# Nanobody edits against a Phyllobacteriaceae carrier domain-containing protein

The target is a carrier domain-containing protein from Phyllobacteriaceae.

Target sequence, possibly one domain of the protein: MATDWMATLKEAGVLAKKTEADVEKLLASDTLSVEHAVRLLSAVNQLSEEFDEVLVEIEADEGIDEELLEAAFSIESLWSDLTLACLNRVRMLRGLPAIELDGKEEDGGEA

Starting nanobody binder, numbered sequentially along its chain: QVQLQESGGGLVQAGGSLRLSCAVSGSLSSLLLVGWYRQAPGKQREFVASITSGGRTSYRDSVKGRFTISRDNAKNTVYLQMNSLKPEDTAVYYCNAEGITQSRGIDVEEYWGQGTQVTVSS

Predicted starting complex, target first:
Amino acid sequence: MATDWMATLKEAGVLAKKTEADVEKLLASDTLSVEHAVRLLSAVNQLSEEFDEVLVEIEADEGIDEELLEAAFSIESLWSDLTLACLNRVRMLRGLPAIELDGKEEDGGEA
Amino acid sequence: QVQLQESGGGLVQAGGSLRLSCAVSGSLSSLLLVGWYRQAPGKQREFVASITSGGRTSYRDSVKGRFTISRDNAKNTVYLQMNSLKPEDTAVYYCNAEGITQSRGIDVEEYWGQGTQVTVSS
Repeated sequence: MATDWMATLKEAGVLAKKTEADVEKLLASDTLSVEHAVRLLSAVNQLSEEFDEVLVEIEADEGIDEELLEAAFSIESLWSDLTLACLNRVRMLRGLPAIELDGKEEDGGEA
Repeated sequence: QVQLQESGGGLVQAGGSLRLSCAVSGSLSSLLLVGWYRQAPGKQREFVASITSGGRTSYRDSVKGRFTISRDNAKNTVYLQMNSLKPEDTAVYYCNAEGITQSRGIDVEEYWGQGTQVTVSS
């Protein structure tokens, strides 16, 4: 399937930024129940996994523009941050400490 | 019923290396976070390292640069490579996982392994 990666990543970035805004509003609510936080986490994680499929295809395209690849990793990082933020809200509501990531959020956090 | 199976512990001289493994099996919809914690006799259990599903990591300051957490998604296994080991690293190391389950509706659950002993002699 021939893919217009610029258009694909533009759409993915818009979705990710919209989701970020929505998640931030929901997580700022004093009334967010643990049940709602779990559902939010599940929804965000599903969107993150859907983007992971796009990233696999982009990484397999040996002709991909390096700037597009960097944009893809930036979007992946945003999904990772959102997923962790939701997980931490569930943890907090259950009396567990938050998970804090080291340093800057880079896709290659593995050593 | 999710199970965590730890392996790789043992006795090692200071300056040596060990690699711990944590195999995650069972009915999880998504594995969100896997981490290693440790507990020395008479001390509280403490965080060592964690890795998210996306590969992002976190480390306790005292192990940064010496320990590396990594993930093999095909084997559903997380590793802790421990280099430049010191006597103060001696502890029981526990694997911990959090994931999404759907067996009784959507929920997030936490699981612990039984622990593996790491002993670093001076």

All structures and binding outcomes here are computational predictions from a model, not measured results.

## Trial 1

Q: What does L32F do in the binder's CDR1?

A: It is strongly disfavored by the calculation. L32 rests against L41, N45 and L87 on the target's helices, whereas the F32 variant cannot be placed reliably on the target. The site probably suits a flexible aliphatic chain better than a broad, rigid ring. The starting sequence remains the working design.

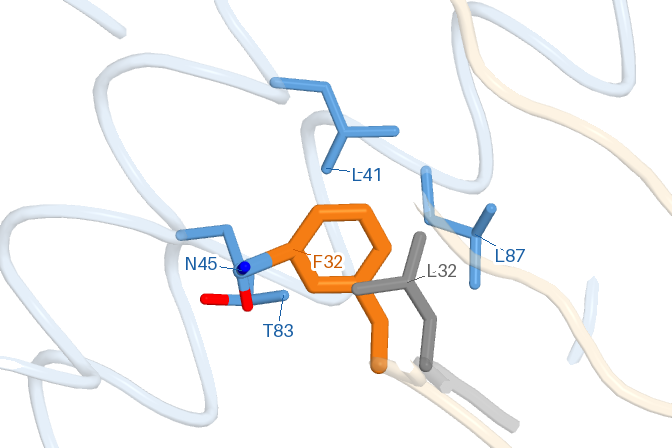
L32F near target L41, N45, T83 and L87, with the old side chain gray, the new one orange and target residues blue. These views use one predicted model apiece and draw its polar contacts as dashes; the discussion ignores those that don't recur across predictions.

## Trial 2

Q: How does the charge reversal D107K in CDR3 fare?

A: Computed binding is about unchanged. Binder D107 forms a salt bridge with target R94, while K107 only grazes target V38. Since even the opposite charge is tolerated, that bridge seems to contribute little. D107 stays.

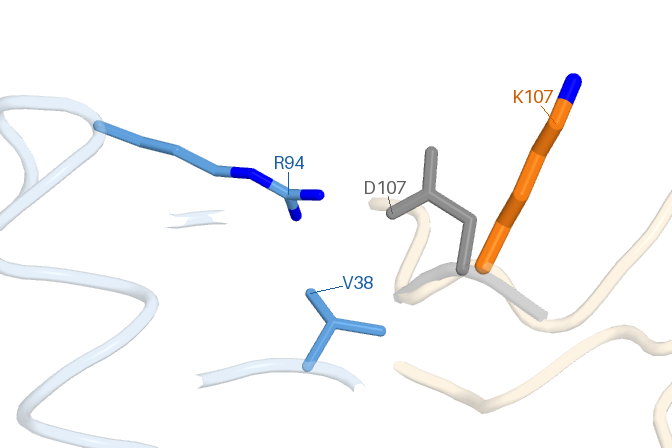
D107K with target V38 and R94.

## Trial 3

Q: What follows from L33M in CDR1?

A: The calculation shows no clear preference. Methionine lies against target I99 just as leucine does, suggesting that either medium-sized hydrophobic chain can do the job. The working design keeps L33.

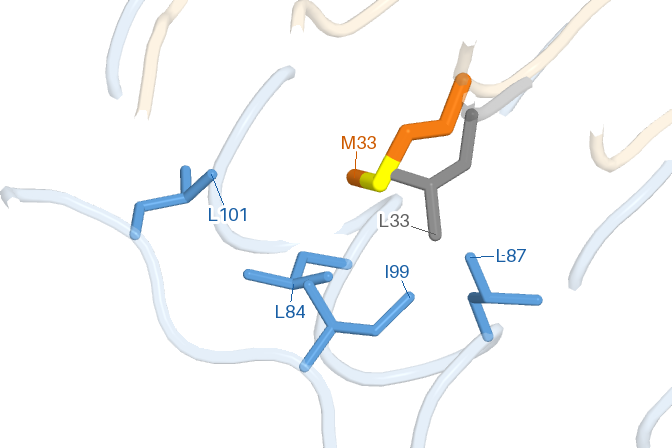
L33M among target L84, L87, I99 and L101.

## Trial 4

Q: What is the effect of V108I in CDR3?

A: It is predicted to impair binding. Binder V108 touches target V38, and its backbone hydrogen-bonds to R94. I108 gives these up for target L41 and V90, and binder I100 also reaches L41. Meanwhile, binder S30 loses its hydrogen bonds to target N45 and E49, and binder E98 its packing against R91. The extra bulk may nudge the binder away from useful polar contacts, and V108 is retained.

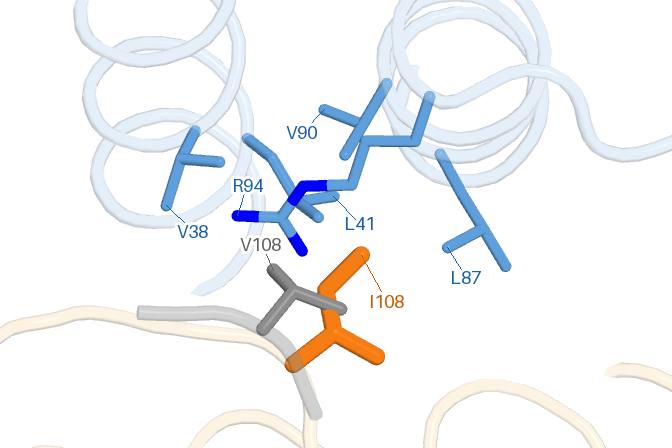
V108I beside target V38, L41, L87, V90 and R94.

## Trial 5

Q: How does the binder respond to L33G in CDR1?

A: Computed binding goes down sharply, and the complex can no longer be modelled with confidence. Glycine removes the side chain that covers target I99 and makes the backbone more flexible. Given that methionine is tolerated, hydrophobic bulk seems to matter here more than leucine's exact shape. L33 stays.

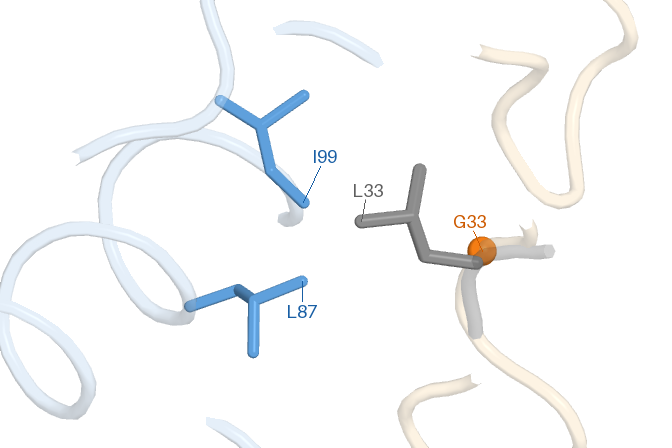
L33G with target L87 and I99.

## Trial 6

Q: What happens with S30L+V108F, in CDR1 and CDR3?

A: The pair is predicted to diminish binding greatly, and no dependable pose emerges. Leucine cannot make the side-chain hydrogen bonds that serine can offer target N45 and E49. Phenylalanine puts a large ring where valine meets target V38. Either could be responsible, and neither edit is kept.

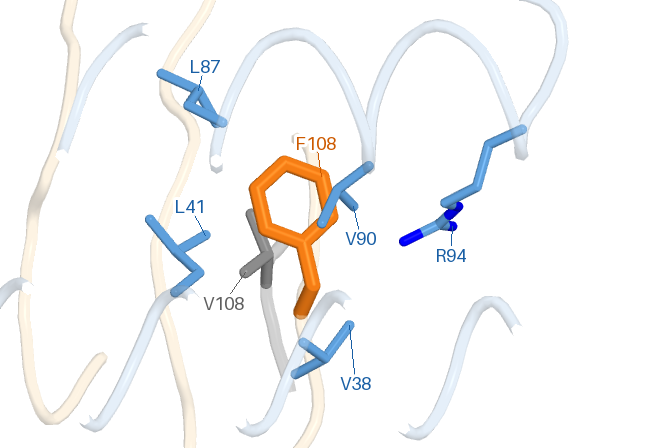
The V108F edit near target V38, L41, L87, V90 and R94.

## Trial 7

Q: What does G54Q do in CDR2?

A: It is predicted to boost binding. Binder G54 only brushes target E76, but Q54 hydrogen-bonds to target S48 and lies against S80. A long, neutral amide plausibly suits this polar helical surface, reaching partners that glycine cannot. G54Q enters the working design.

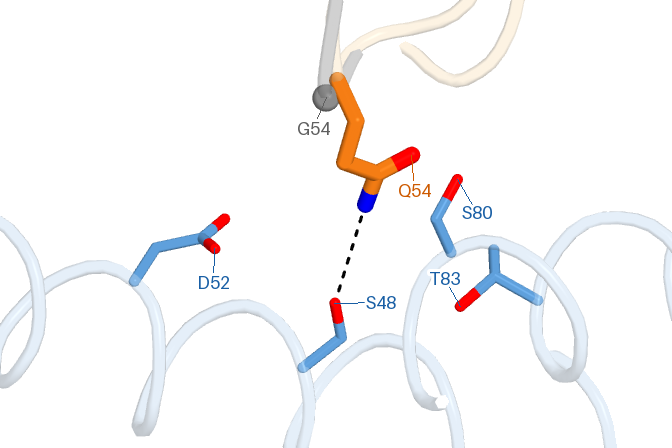
G54Q with target S48, D52, S80 and T83.

## Trial 8

Q: How does T52S+T57W fare in CDR2?

A: Computed binding goes up. Binder S52 has only slight contact with target L101, which T52 sits against. W57 keeps the backbone pairing with target D102, extends it to G103, hydrogen-bonds to the K104 backbone and lies along G103, K104 and E105.

Binder G55 also pairs its backbone with target E105, L33 reaches target L101, and E110 forms a salt bridge with target R91, although binder Y59 loses its hydrogen bond to D102. Longer pairing with the target's strand may explain the gain, but this trial alone cannot assign it to either edit. Both are carried forward.

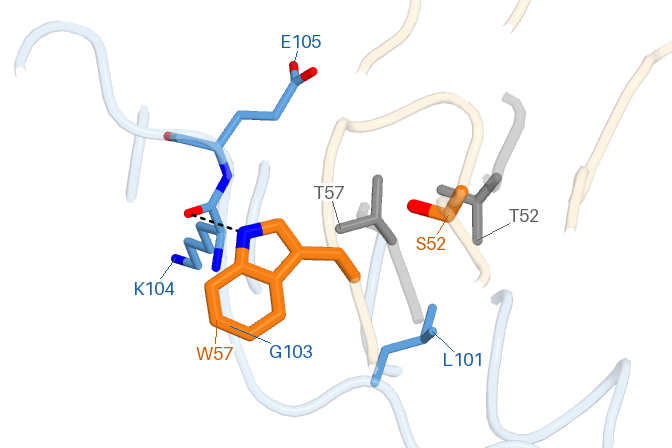
T52S+T57W along target L101, G103, K104 and E105.

## Trial 9

Q: What happens when W57T restores the original threonine?

A: Computed binding holds roughly level. T57 keeps the hydrogen bonds to the backbone of target D102, G103 and K104. It still touches E105, which binder S70 now meets too. The tryptophan ring therefore looks dispensable, pointing to T52S as the likelier source of the previous gain, perhaps because a smaller residue lets the backbones settle together. With no advantage to reverting, the working design keeps W57.

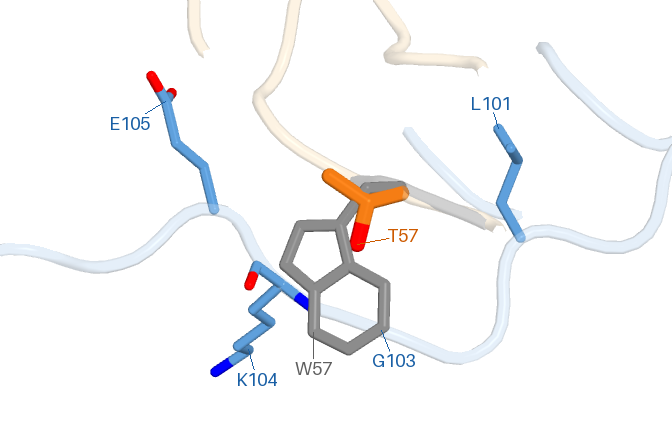
W57T beside target L101, G103, K104 and E105.

## Trial 10

Q: What comes of S50E in CDR2?

A: It is predicted to leave binding much as it is. E50 makes fuller contact with target I99 and L101 than serine does, and binder W57 gains contact with target D102. However, binder L32 loses target L41, E98 loses its packing against target R91, and E110 loses its salt bridge to R91. Gains and losses may cancel, and a charge is an awkward neighbor for hydrophobic residues. The edit is not adopted.

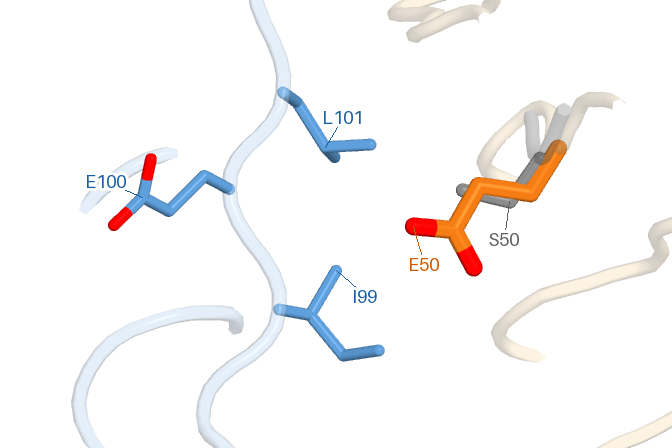
S50E with target I99, E100 and L101.

## Trial 11

Q: How does I106W in CDR3 affect the design?

A: The edit is disfavored by the calculation. Binder I106 skims target V38 and S42, whereas W106 presses against S42, and binder R56 gains a hydrogen bond to the target's L101 backbone. But binder V108 loses target L41, and the E98 packing and E110 salt bridge with target R91 disappear. The large ring may unsettle the rest of CDR3, so I106 stays.

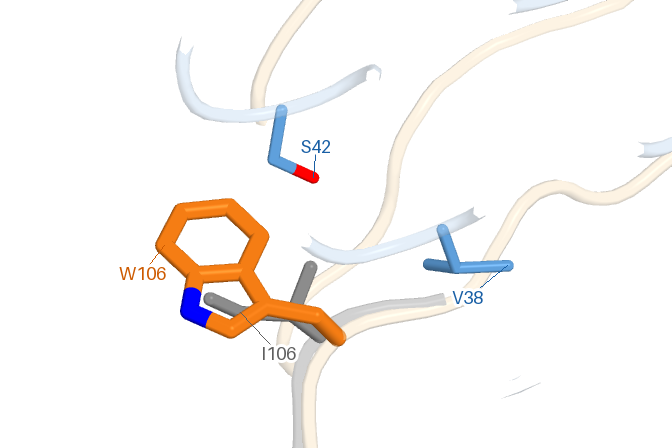
I106W next to target V38 and S42.

## Trial 12

Q: What is the result of L33P+S58D, in CDR1 and CDR2?

A: Computed binding goes down steeply. P33 keeps target I99 and trades L101 for L87. D58 touches target E100 and L101 but lacks serine's hydrogen bond to the E100 backbone. Binder G55 and W57 lose their bonds to the backbone of target E105 and K104, respectively, and V108 loses target V38, though binder I106 settles against S42.

Proline may distort CDR1, and aspartate may be repelled by the acidic E100 and D102 of the target. Their effects cannot be separated, and both are dropped.

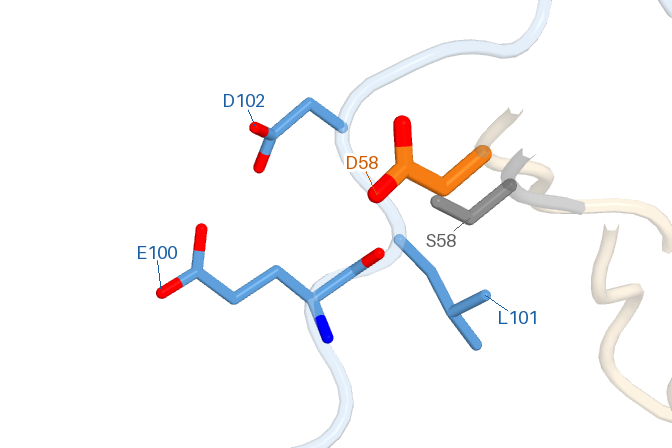
The S58D edit beside target E100, L101 and D102.

## Trial 13

Q: What does R56N+W57Y do in CDR2?

A: It is predicted to diminish binding. N56 keeps arginine's hydrogen bond to target S80 and its contact with L101, but loses the packing against S80 and the salt bridge with D81. Y57 preserves the backbone pairing with target D102 and G103 but not the bond to K104. Binder Q54 picks up a bond to K104, while E98 loses its packing against target R91.

Since position 57 tolerates threonine, losing arginine is a plausible cause, but tyrosine is not tested alone. The working design is unchanged.

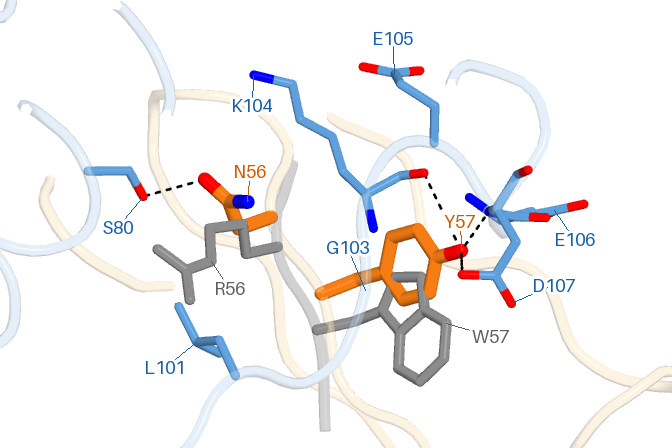
R56N+W57Y with target S80, L101, G103, K104, E105, E106 and D107.

## Trial 14

Q: How does S52P+V108F, in CDR2 and CDR3, turn out?

A: The combination is predicted to impair binding severely. P52 has no consistent contact with the target. F108 retains valine's contacts and spreads onto target L87, V90 and R94, but the binder shifts position. Binder Y37, Y59 and I106 gain contacts with target R91, L84 and V38, respectively, while S30 loses its bonds to N45 and E49, and L33 loses L101.

The ring may pry the interface out of place, or proline may bend CDR2. Either way, added contacts do not guarantee a better prediction. Neither edit is kept.

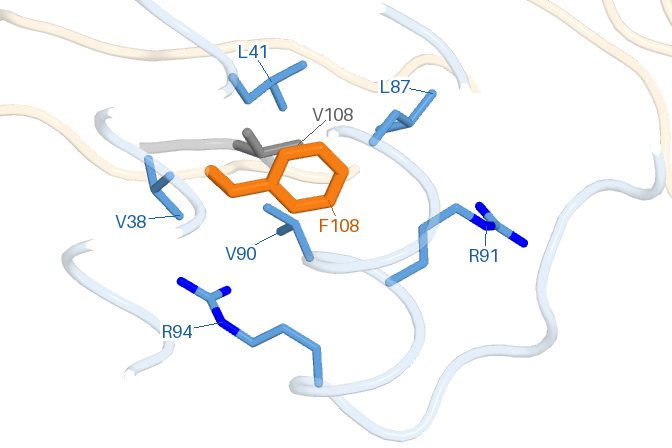
The V108F edit among target V38, L41, L87, V90, R91 and R94.

## Trial 15

Q: What follows from S50V in CDR2?

A: It is predicted to improve binding. Like serine, V50 only lightly touches target I99 and L101. Elsewhere, binder L32 regains target L87 and L33 loses L101. These contacts do not clearly explain the gain, though a small nonpolar residue may suit these hydrophobic neighbors better than serine or glutamate. S50V joins the working design.

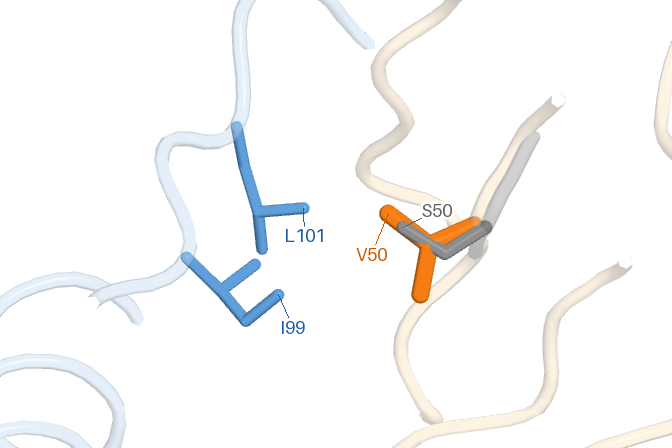
S50V with target I99 and L101.

## Trial 16

Q: What is the effect of E98Y+V108I in CDR3?

A: The pair is disfavored by the calculation. Binder E98 touches target L87 and forms a salt bridge with R91, while Y98 offers only a hydrogen bond to R91. This time I108 keeps valine's contacts with target V38, L41 and R94, but binder L32 loses L87. Giving up the charge pair may hurt, yet V108I is also unfavorable alone, so E98Y cannot be singled out. Both are discarded.

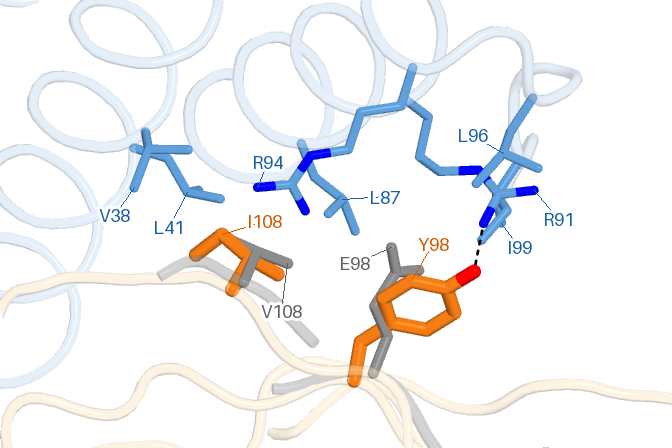
E98Y+V108I near target V38, L41, L87, R91, R94, L96 and I99.

## Trial 17

Q: How does R56L+E98R, in CDR2 and CDR3, fare?

A: Computed binding goes down drastically, with no trustworthy model of the complex. In the working design, R56 lies against target S80, L101 and K104, and leucine lacks its reach and polar tip. E98R replaces the partner of target R91 with a like charge, which probably repels it. Either edit could contribute, and neither is kept.

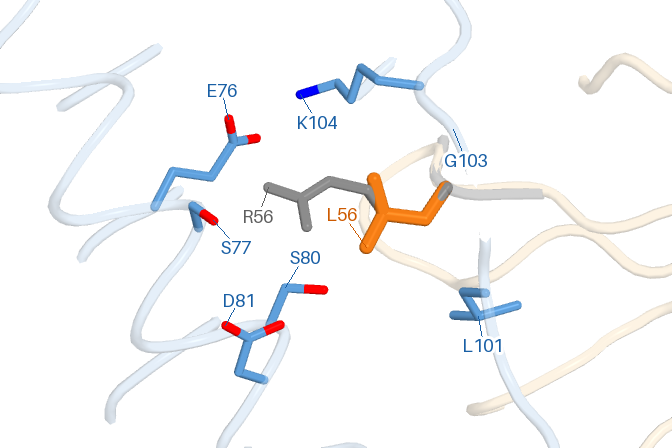
The R56L edit, with the variant overlaid on the earlier design's pose, near target E76, S77, S80, D81, L101, G103 and K104.

## What the target wants from a binder

The best design carries S50V+T52S+G54Q+T57W. It is strongly favored by the calculation over the start, and its interface is modelled with confidence.

Final sequence: QVQLQESGGGLVQAGGSLRLSCAVSGSLSSLLLVGWYRQAPGKQREFVAVISSQGRWSYRDSVKGRFTISRDNAKNTVYLQMNSLKPEDTAVYYCNAEGITQSRGIDVEEYWGQGTQVTVSS

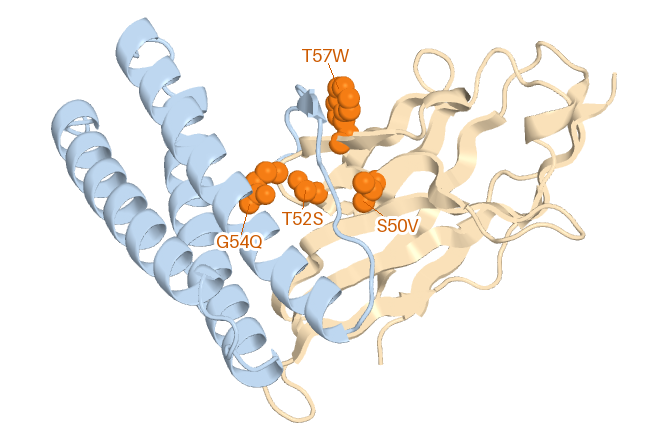
The final complex, with the target pale blue, the binder pale orange and side chains that differ from the start as orange spheres.

Along the target's E100–E105 stretch, the predictions favor backbone pairing with CDR2, through binder G55 and W57, supported by hydrogen bonds from S58. They favor a small serine at binder position 52 and a small hydrophobic valine at 50, while 57 accepts tryptophan or threonine. Position 54 benefits from glutamine, whose polar tip reaches target S48 and D52 in the final model.

Against the target's hydrophobic V38, L41, L87 and I99, the predictions favor moderate aliphatic side chains: leucine at binder position 32, leucine or methionine at 33, and valine at 108. Binder I100 lies against target S42 and N45. Binder S30, bonded to target N45 and E49, E98, paired with R91, and R56 also look worth keeping, though they are only changed alongside other residues. The salt bridge from binder D107 to target R94 appears optional.

The predictions argue against extra bulk at binder positions 32, 106 and 108, and against glycine at 33. Less certainly, because the evidence comes from paired edits, they discourage proline at 33 or 52 and like charges facing the target at 58 or 98.